# Editing an antibody Fv against an EfeO-type cupredoxin-like domain

The starting design is an antibody Fv that sits against strands and neighbouring loops of an EfeO-type cupredoxin-like domain-containing protein from Geodermatophilaceae.

Target: MGTVTTAEDGVQEVTIQTPDDYVFVPDTFTVAPGRVRLTVQSTAAQATHNFRFTPGAGVEEIPEEIPLLAAGDTETIEFEVTAPGDHPFECSFHVQLGQIGVMTVRG

Starting design: VH: QVQLVQSGAEVKKPGASVKVSCKASGYYFIFFDIHWVRQAPGQGLEWMGWIKPVTGETNYAQKVQGRVTMTADTSTSTAYMDLRSLRSDDTAVYYCARTGTSSGLAVWGQGTTVTVSS VL: DIVMTQTPLSLSVTPGQPASISCKSSQSLEDSNGDNLLYWYLQKPGQPPQLLIYEATYRASGVPDRFSGSGSGTDFTLKISRVEAEDVGIYYCMQDLEDPYTFGQGTKVEIK

Structure prediction before any mutation:
């Protein structure tokens, strides 16, 4: 389970990593309703990844994504969630290899 | 709505095998682990293991290690639990359950009664 | 393995009165985020278990507010503020901090 902290501006911050292995670390985390600042940090030496909330899979759509995350890159997206429930996410390049996870919005 | 529907009751003899199915609907199957839990008559709940449908990775309770195989068919959104070399003390109701990311075993199937008797 | 011990194992309650069930774990259920990975289930007669409380204190969706969970570390309590006839069944605590997931022995609640 990932660690989520609240910044000075009230935004919930979380960082997940993606190494050369085809995983997110952590691959789960929980937020409260409100604003979220998600940072995806590549610790890969070679592999290219991305990040998106799986289209149609969550309780509401979150269109913010990181289309490309080159080895060693760090990217941040910010979005708002209002409804409790699950939001599956993925690296669309590597779903079949198990590079998936779930964000939960606490009710 | 998230739902798990299990196969019907089985009557088996000692030494046989049983394979219980668990059909999932209402969510994206590969994103959540499926656990198996059993309950002998008049007894409490006993965890048997889990499977990650996306990769096929499993972890089994030591008590059933070597006799159980858990599988998942992502094309049909169905998990299976195969228990071999059945003994009379395997008589139980077998449940599949899906994790929530922060809610333990949140959704349960209706249960499958397996009776092992000579 | 983490051992979960429930007390009492059986409880007879006059309708409308409170009930309290204790669950003690053999080691802390607190994870690295400070969350207590303790869950309460009700198994009504002839039914599968249903989740009541997750992470020690949060009510699952659709669970009446007469159910509350409290505690931390190794000591946890489920309270029913006013027991109703539909609350009859066996209550289990469970931990998912580590494999194997383990359950308490169960507490049978019945109406007298």
């Amino acid at each position: 389970m990932g660690t989520v902290t609240t910044a000075e501006d009230g935004v919930q911050e979380v960082t997940i990593q993606t190494p050369d292995d085809y995983v997110f670390v952590p691959d789960t985390f929980t937020v409260a309703p409100g604003r979220v600042r998600l940072t995806v940090q590549s610790t890969a030496a070679q592999a290219t990844h991305n990040f998106r909330f799986t289209p149609g899979a969550g309780v509401e759509e979150i269109p913010e994504e990181i289309p490309l995350l080159a080895a060693g890159d760090t990217e941040t997206i910010e979005f708002e969630v209002t409804a409790p429930g699950d939001h599956p996410f993925e690296c669309s390049f590597h779903v079949q290899l198990g590079q998936i996870g779930v964000m939960t919005v606490r009710g | 709505q998230v739902q798990l529907v299990q196969s019907g009751a089985e009557v088996k003899k000692p030494g046989a095998s049983v394979k219980v199915s668990c059909k999932a609907s209402g969510y994206y199957f590969i994103f959540f682990d499926i656990h198996w839990v059993r309950q002998a008559p008049g007894q409490g709940l006993e965890w048997m293991g889990w499977i990650k449908p996306v990769t096929g990775e499993t972890n089994y309770a030591q008590k059933v290690q070597g006799r159980v195989t858990m599988t998942a068919d992502t094309s049909t959104s169905t998990a299976y639990m195969d228990l071999r070399s059945l003994r009379s003390d395997d008589t139980a109701v077998y449940y599949c359950a899906r994790t929530g990311t922060s809610s333990g075993l949140a959704v349960w199937g209706q249960g499958t009664t397996v009776t092992v008797s000579s | 393995d983490i051992v979960m011990t429930q007390t009492p194992l059986s409880l007879s309650v006059t309708p409308g009165q409170p009930a309290s069930i204790s669950c003690k774990s053999s080691q802390s259920l607190e994870d690295s985020n400070g969350d207590n990975l303790l869950y309460w289930y009700l198994q009504k007669p002839g039914q599968p278990p249903q989740l009541l409380i997750y992470e020690a204190t949060y009510r699952a969706s659709g669970v009446p507010d007469r159910f509350s969970g409290s505690g931390s570390g190794t000591d946890f309590t489920l309270k029913i503020s006013r027991v109703e006839a539909e609350d009859v069944g066996i209550y289990y605590c469970m931990q998912d901090l580590e494999d194997p997931y383990t359950f308490g022995q169960g507490t049978k609640v019945e109406i007298k």

Residues are numbered sequentially along each chain, not by an antibody scheme. In CDR-H1, heavy-chain Phe31 lies against target Thr54, Pro88, Ile100 and Val102, heavy-chain Phe32 against target Asp86 and Val102, and heavy-chain Tyr28 against target Gly56 and Ala57. Heavy-chain Val54 meets target Gly98 and Ile100, while heavy-chain Arg98 forms a salt bridge with target Asp86. Light-chain Asn33 hydrogen-bonds to target Thr3 and the backbone of Gly2, and light-chain Tyr58 rests on target Arg106.

All structures and outcomes here come from computational predictions of the interface, not from measurements.

## Round 1: heavy-chain F32P and S102Q

What happens with proline at position 32 in CDR-H1 and glutamine at 102 in CDR-H3?

Predicted affinity falls sharply, and the starting design remains the current lead. Heavy-chain Phe32 covers target Asp86 and Val102, whereas Ser102 only grazes the target. The variant cannot be placed reliably. Proline removes the aromatic ring and restricts the backbone, a plausible cause, but the two edits are not separated.

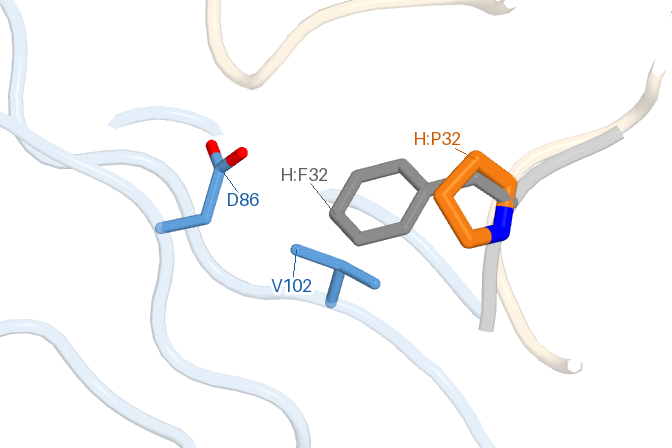
Heavy-chain F32P beside target Asp86 and Val102, with the old side chain gray, the new one orange and target residues blue. These views use one predicted model apiece and draw its polar contacts as dashes; the description keeps to bonds found in a majority of the models.

## Round 2: heavy-chain Y28W and S102G

How does a larger ring in CDR-H1 fare alongside a glycine in CDR-H3?

Predicted affinity rises, and both edits carry forward. Heavy-chain Trp28 lies on target Thr54 and Ala57, where tyrosine meets Gly56 and Ala57. Heavy-chain Gly102 just brushes target Thr104, and light-chain Glu55 gains a salt bridge to target Arg106. The broader ring may cover the target loop better, or glycine may let the antibody settle differently; neither edit can claim the gain alone.

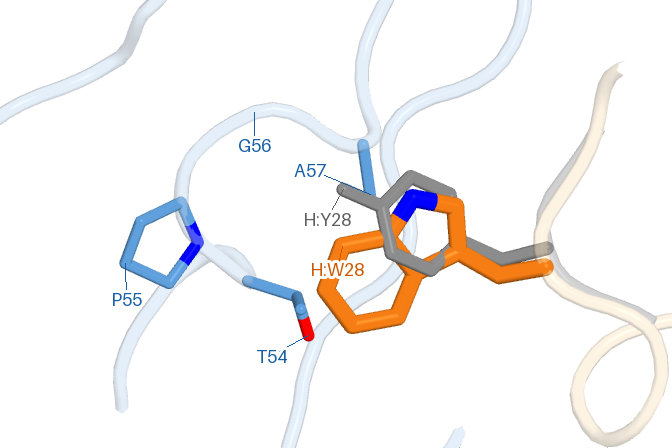
Heavy-chain Y28W with target Thr54, Pro55, Gly56 and Ala57.

## Round 3: heavy-chain F32N

What does a small, polar asparagine do at heavy-chain position 32?

Predicted affinity is far lower, so the edit is dropped. With the phenylalanine that covers target Asp86 and Val102 gone, no dependable binding arrangement emerges. Asparagine can form hydrogen bonds, but it probably offers too little reach and nonpolar surface to replace the ring.

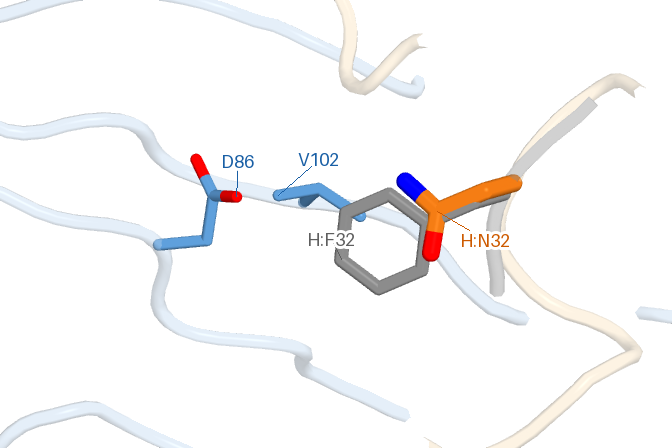
Heavy-chain F32N with target Asp86 and Val102.

## Round 4: heavy-chain W28Y, F31Y and T55V

What follows from tyrosines at 28 and 31 in CDR-H1, plus valine at 55 in CDR-H2?

Predicted affinity falls, and the current lead stands. Heavy-chain Tyr28 keeps target Ala57 but loses Thr54. Heavy-chain Tyr31 retains the phenylalanine's contacts and adds hydrogen bonds to target Thr54 and Glu90, while heavy-chain Val55 skims target Leu97 and Gly98. The set loses despite its new hydrogen bonds, although this round cannot say which edit is responsible.

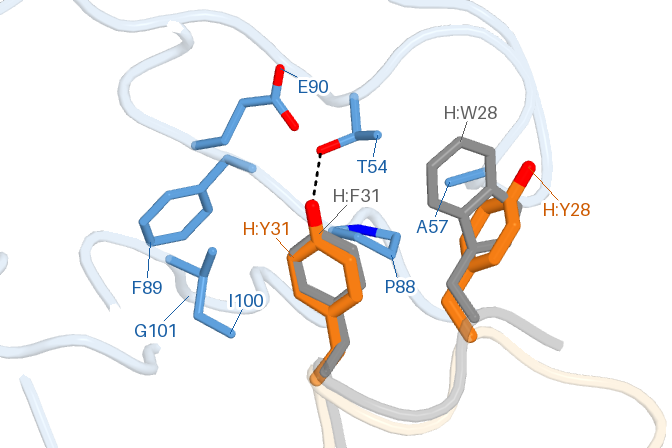
Heavy-chain F31Y and W28Y with target Thr54, Ala57, Pro88, Glu90 and Ile100.

## Round 5: heavy-chain F32R and G102S

How does the design respond to arginine at 32, with serine restored at 102?

Predicted affinity falls steeply, and neither edit is kept. Arginine might seem a partner for target Asp86, but the variant has no trustworthy placement to show such a pairing. Since the starting design docks with heavy-chain Ser102, the likelier cause is trading a flat ring over target Val102 for a flexible, charged chain.

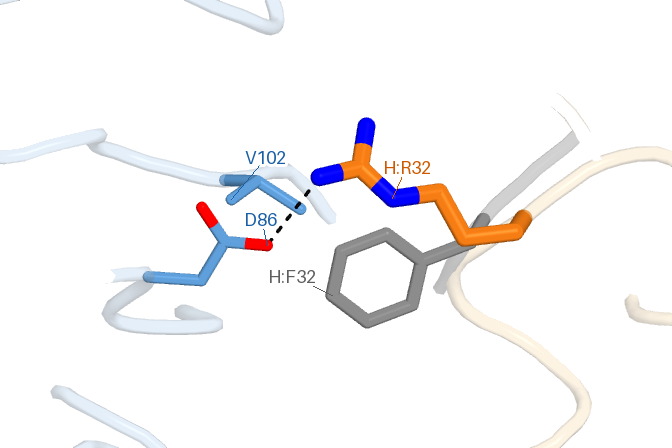
Heavy-chain F32R with target Asp86 and Val102.

## Round 6: heavy-chain F32H

What about histidine, a polar ring, at the same position?

Predicted affinity is lower, and phenylalanine stays. Heavy-chain His32 still touches target Val102, and it exchanges packing against Asp86 for a hydrogen bond to it. The loss is milder than with asparagine, suggesting that a ring preserves part of the fit, but that the bond does not repay the reduced nonpolar surface.

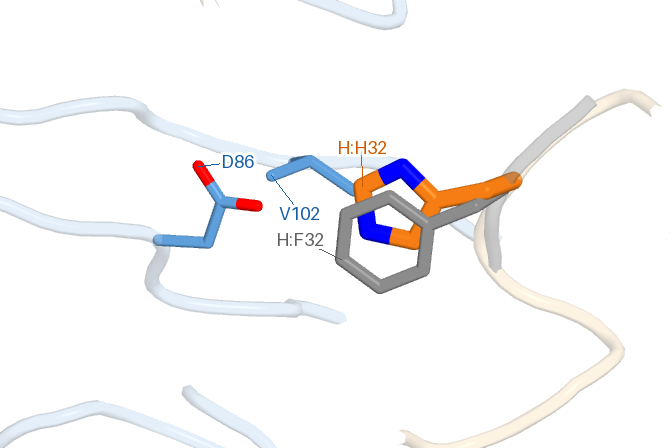
Heavy-chain F32H with target Asp86 and Val102.

## Round 7: heavy-chain I30Y and F31W

What comes of enlarging two adjacent CDR-H1 side chains?

The pair gives a much lower predicted affinity and is discarded. In the current lead, heavy-chain Ile30 and Phe31 both lean on target Ile100, and the phenylalanine also meets target Thr54, Pro88 and Val102. The variant finds no convincing position. Crowding of this patch is a reasonable guess, though either edit could be the cause.

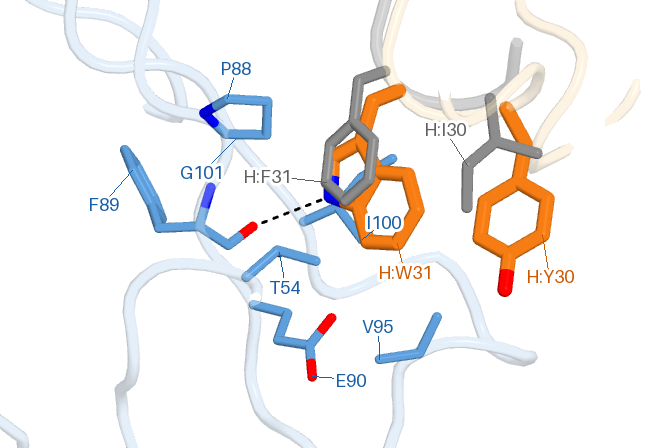
Heavy-chain F31W and I30Y with target Thr54, Pro88, Val95 and Ile100.

## Round 8: light-chain Y54W

What is the effect of tryptophan at this framework position beside CDR-L2?

Predicted affinity is about the same, and the edit is not adopted. Light-chain Tyr54 hydrogen-bonds to the backbone of target Gly107; tryptophan instead lies against target Arg106, whose salt bridge with light-chain Glu55 disappears. The new packing may roughly offset the lost polar contacts.

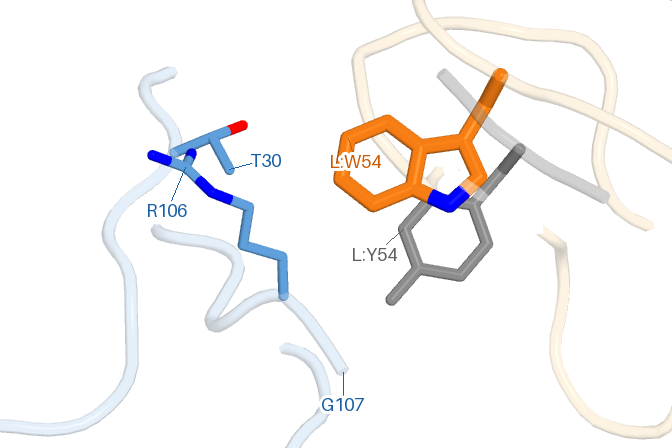
Light-chain Y54W with target Thr30, Arg106 and Gly107.

## Round 9: heavy-chain F32Y

What happens when the ring at heavy-chain position 32 gains a hydroxyl?

Predicted affinity is higher, and Tyr32 joins the current lead. It keeps the packing against target Asp86 and Val102 and adds a hydrogen bond to Asp86, although heavy-chain Arg98 loses its salt bridge to that residue. Histidine also bonds to the aspartate yet fares worse, so the advantage seems to lie in supplying a donor while keeping the full six-membered ring.

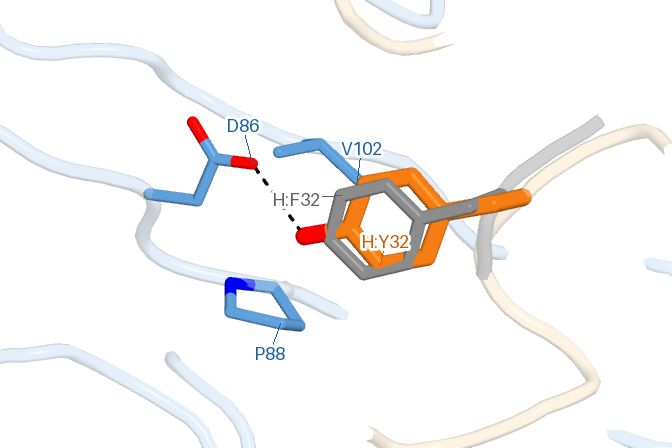
Heavy-chain F32Y with target Asp86, Pro88 and Val102.

## Round 10: heavy-chain F31I, light-chain Y54R and Y58M

How does replacing three aromatic residues, in CDR-H1, the light-chain framework and CDR-L2, play out?

Predicted affinity falls a long way, and all three edits are set aside. They remove the heavy-chain ring on the target's Pro88 and Ile100 patch, the light-chain Tyr58 ring on target Arg106, and light-chain Tyr54, now only a marginal contact. No reliable complex results. The new arginine might also repel target Arg106, but the causes cannot be untangled.

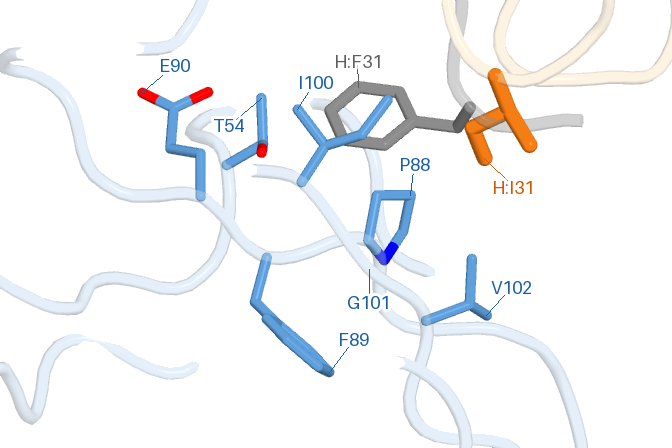
Heavy-chain F31I with target Thr54, Pro88, Ile100 and Val102.

## Round 11: heavy-chain F31Y

What does tyrosine at heavy-chain position 31 do on its own?

Predicted affinity falls, so Phe31 remains. Tyrosine touches the same target residues, Thr54, Pro88, Ile100 and Val102, and adds hydrogen bonds to Thr54 and Glu90. The contacts alone do not explain the loss. One possibility is that stripping water from the hydroxyl and its partners costs more than the new bonds return.

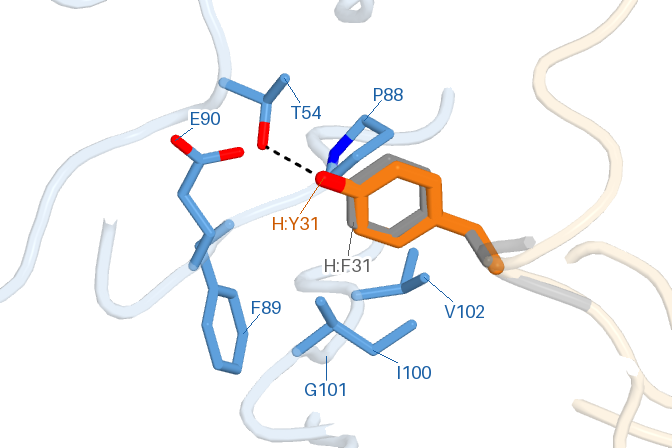
Heavy-chain F31Y with target Thr54, Pro88, Glu90 and Ile100.

## Round 12: heavy-chain T101W, light-chain E55T and Y58D

What results from tryptophan in CDR-H3 together with threonine and aspartate in CDR-L2?

Predicted affinity is far lower, leaving the current lead in place. Heavy-chain Trp101 spreads over target Asp27, Thr28, Gly101 and Val102, but lacks threonine's hydrogen bond to target Thr104. Both edited light-chain positions let go of target Arg106, despite the aspartate's complementary charge.

Heavy-chain Tyr32 also loses its packing on target Asp86 and Val102, and light-chain Asn33 its bond to target Thr3. The bulky tryptophan may displace Tyr32, though the light-chain losses could matter as much.

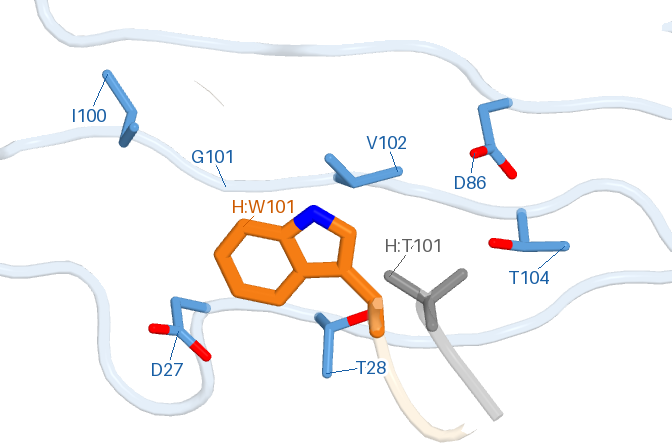
Heavy-chain T101W with target Asp27, Thr28, Val102 and Thr104.

## Round 13: heavy-chain S103Y

How does a tyrosine fare in place of this small CDR-H3 serine?

Predicted affinity holds roughly level, and the edit is not taken up in this round. Heavy-chain Ser103 has no consistent partner, whereas tyrosine reaches target Thr104. Light-chain Asp35 gains a salt bridge to target Arg106, and light-chain Ser32 takes over the bond to target Thr3 from its neighbour Asn33, which bonds to the backbone of target Val4. These added contacts bring no evident net benefit.

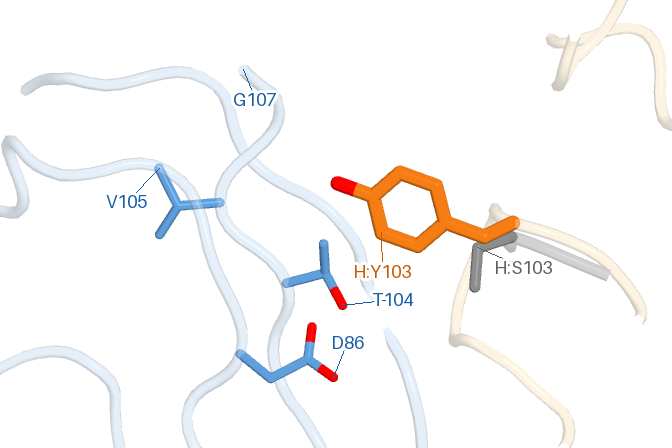
Heavy-chain S103Y with target Asp86, Thr104, Val105 and Gly107.

## Round 14: heavy-chain G104T

What if the next CDR-H3 residue, a glycine, becomes threonine?

Predicted affinity is essentially unchanged, and glycine is retained. Neither residue makes a lasting contact with the target. The loop apparently has room for a small branched side chain here but gains nothing from it.

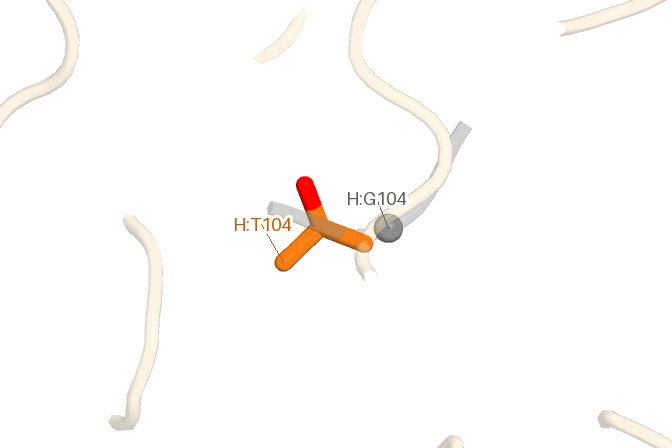
Heavy-chain G104T, with no target residue near enough to be drawn.

## Round 15: heavy-chain F31V

What does valine, a smaller hydrophobic residue, do at heavy-chain position 31?

Predicted affinity falls sharply, and the edit is rejected. Phenylalanine spans target Thr54, Pro88, Ile100 and Val102, whereas the valine variant cannot be docked with confidence. Being nonpolar is apparently not enough: a short, branched side chain probably cannot bridge the patch as a flat ring does.

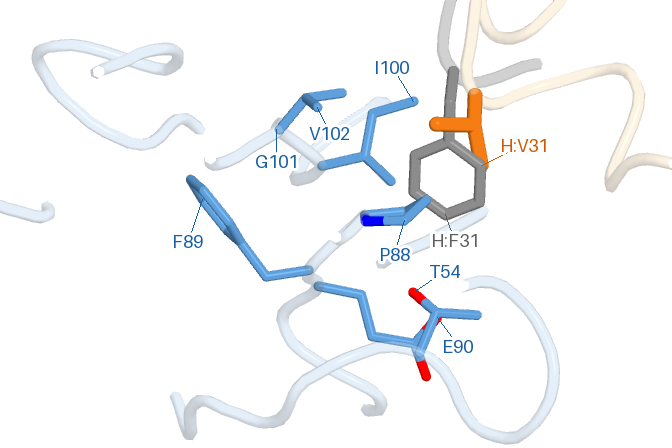
Heavy-chain F31V with target Thr54, Pro88, Ile100 and Val102.

## Round 16: heavy-chain T55I, S103Y and L105G

What happens when isoleucine at 55 in CDR-H2 accompanies tyrosine at 103 and glycine at 105 in CDR-H3?

Predicted affinity rises, and all three edits enter the current lead. Heavy-chain Ile55 settles against target Leu97, a helix residue that threonine only grazes, and heavy-chain Val54 gains target Gln96. Heavy-chain Tyr103 now lies on target Pro84, Gly85 and Gly107. Heavy-chain position 105 has no stable target contact before or after.

Because S103Y alone is neutral, the gain seems to need at least one of its companions. Isoleucine offers the target leucine a nonpolar partner, and glycine may free CDR-H3 to reposition the tyrosine, but neither effect is isolated.

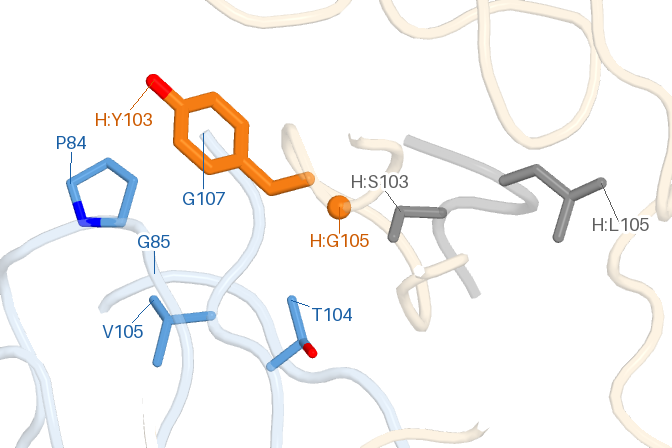
Heavy-chain S103Y and L105G with target Pro84, Gly85, Thr104 and Gly107.

## Round 17: heavy-chain I55Q

How does polar glutamine compare with isoleucine at this CDR-H2 position?

Predicted affinity barely moves, so isoleucine stays. Heavy-chain Gln55 rests on target Gly98 instead of Leu97, and heavy-chain Phe31 picks up contact with target Val102. This suggests that the isoleucine–leucine contact is replaceable and that the position need not be hydrophobic.

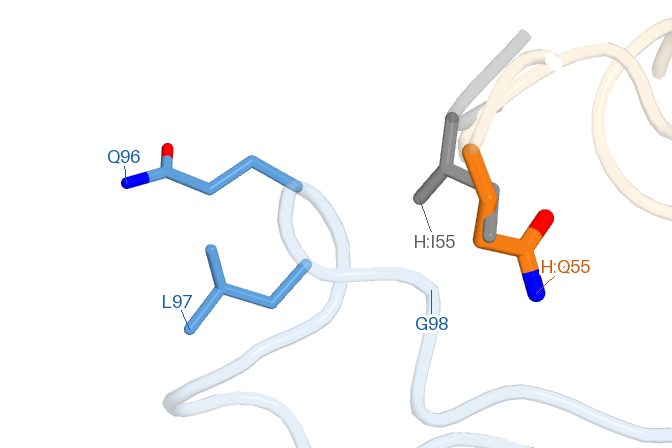
Heavy-chain I55Q with target Gln96, Leu97 and Gly98.

## The resulting design: heavy-chain Y28W, F32Y, T55I, S102G, S103Y and L105G

The best design overall comes from round 16 and keeps the original light chain. Its predicted affinity is far higher than that of the start, and its interface is modelled with moderate confidence.

Final design: VH: QVQLVQSGAEVKKPGASVKVSCKASGYWFIFYDIHWVRQAPGQGLEWMGWIKPVIGETNYAQKVQGRVTMTADTSTSTAYMDLRSLRSDDTAVYYCARTGTGYGGAVWGQGTTVTVSS VL: DIVMTQTPLSLSVTPGQPASISCKSSQSLEDSNGDNLLYWYLQKPGQPPQLLIYEATYRASGVPDRFSGSGSGTDFTLKISRVEAEDVGIYYCMQDLEDPYTFGQGTKVEIK

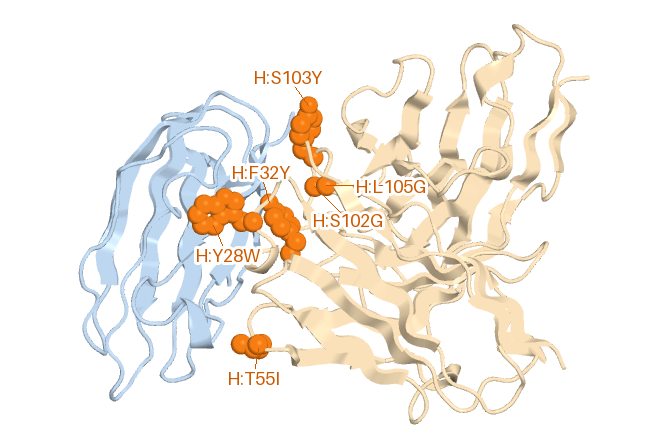
The whole final complex, with the target pale blue, the binder pale orange and side chains that differ from the start as orange spheres.

## What this target wants from a binder

The predictions favor two adjacent aromatic rings on the target's strands, each with its own chemistry. Heavy-chain position 31 does best with phenylalanine against target Thr54, Pro88 and Ile100. Heavy-chain position 32 does best with tyrosine, which covers target Val102 while hydrogen-bonding to Asp86. The same added hydroxyl thus raises predicted affinity at one position and lowers it next door.

Around this core, the favored design lays heavy-chain Trp28 on the target loop from Thr54 to Ala57 and heavy-chain Tyr103 on target Pro84, Gly85 and Gly107, with glycines at heavy-chain 102 and 105. The support for these choices comes from combined edits. It also keeps heavy-chain Val54 on target Ile100, small hydrogen-bonding residues at heavy-chain 101 and light-chain 33 for target Thr104 and Thr3, and light-chain Tyr58 against target Arg106. Heavy-chain 55 and 104 and light-chain 54 each tolerate the single substitution tried.

The predictions disfavor removing either core ring. More tentatively, they disfavor extra bulk at heavy-chain 30, 31 and 101, and stripping target Arg106 of its light-chain partners. They give no reason to add hydrogen bonds or contacts for their own sake, since several variants gain them with no rise in predicted affinity.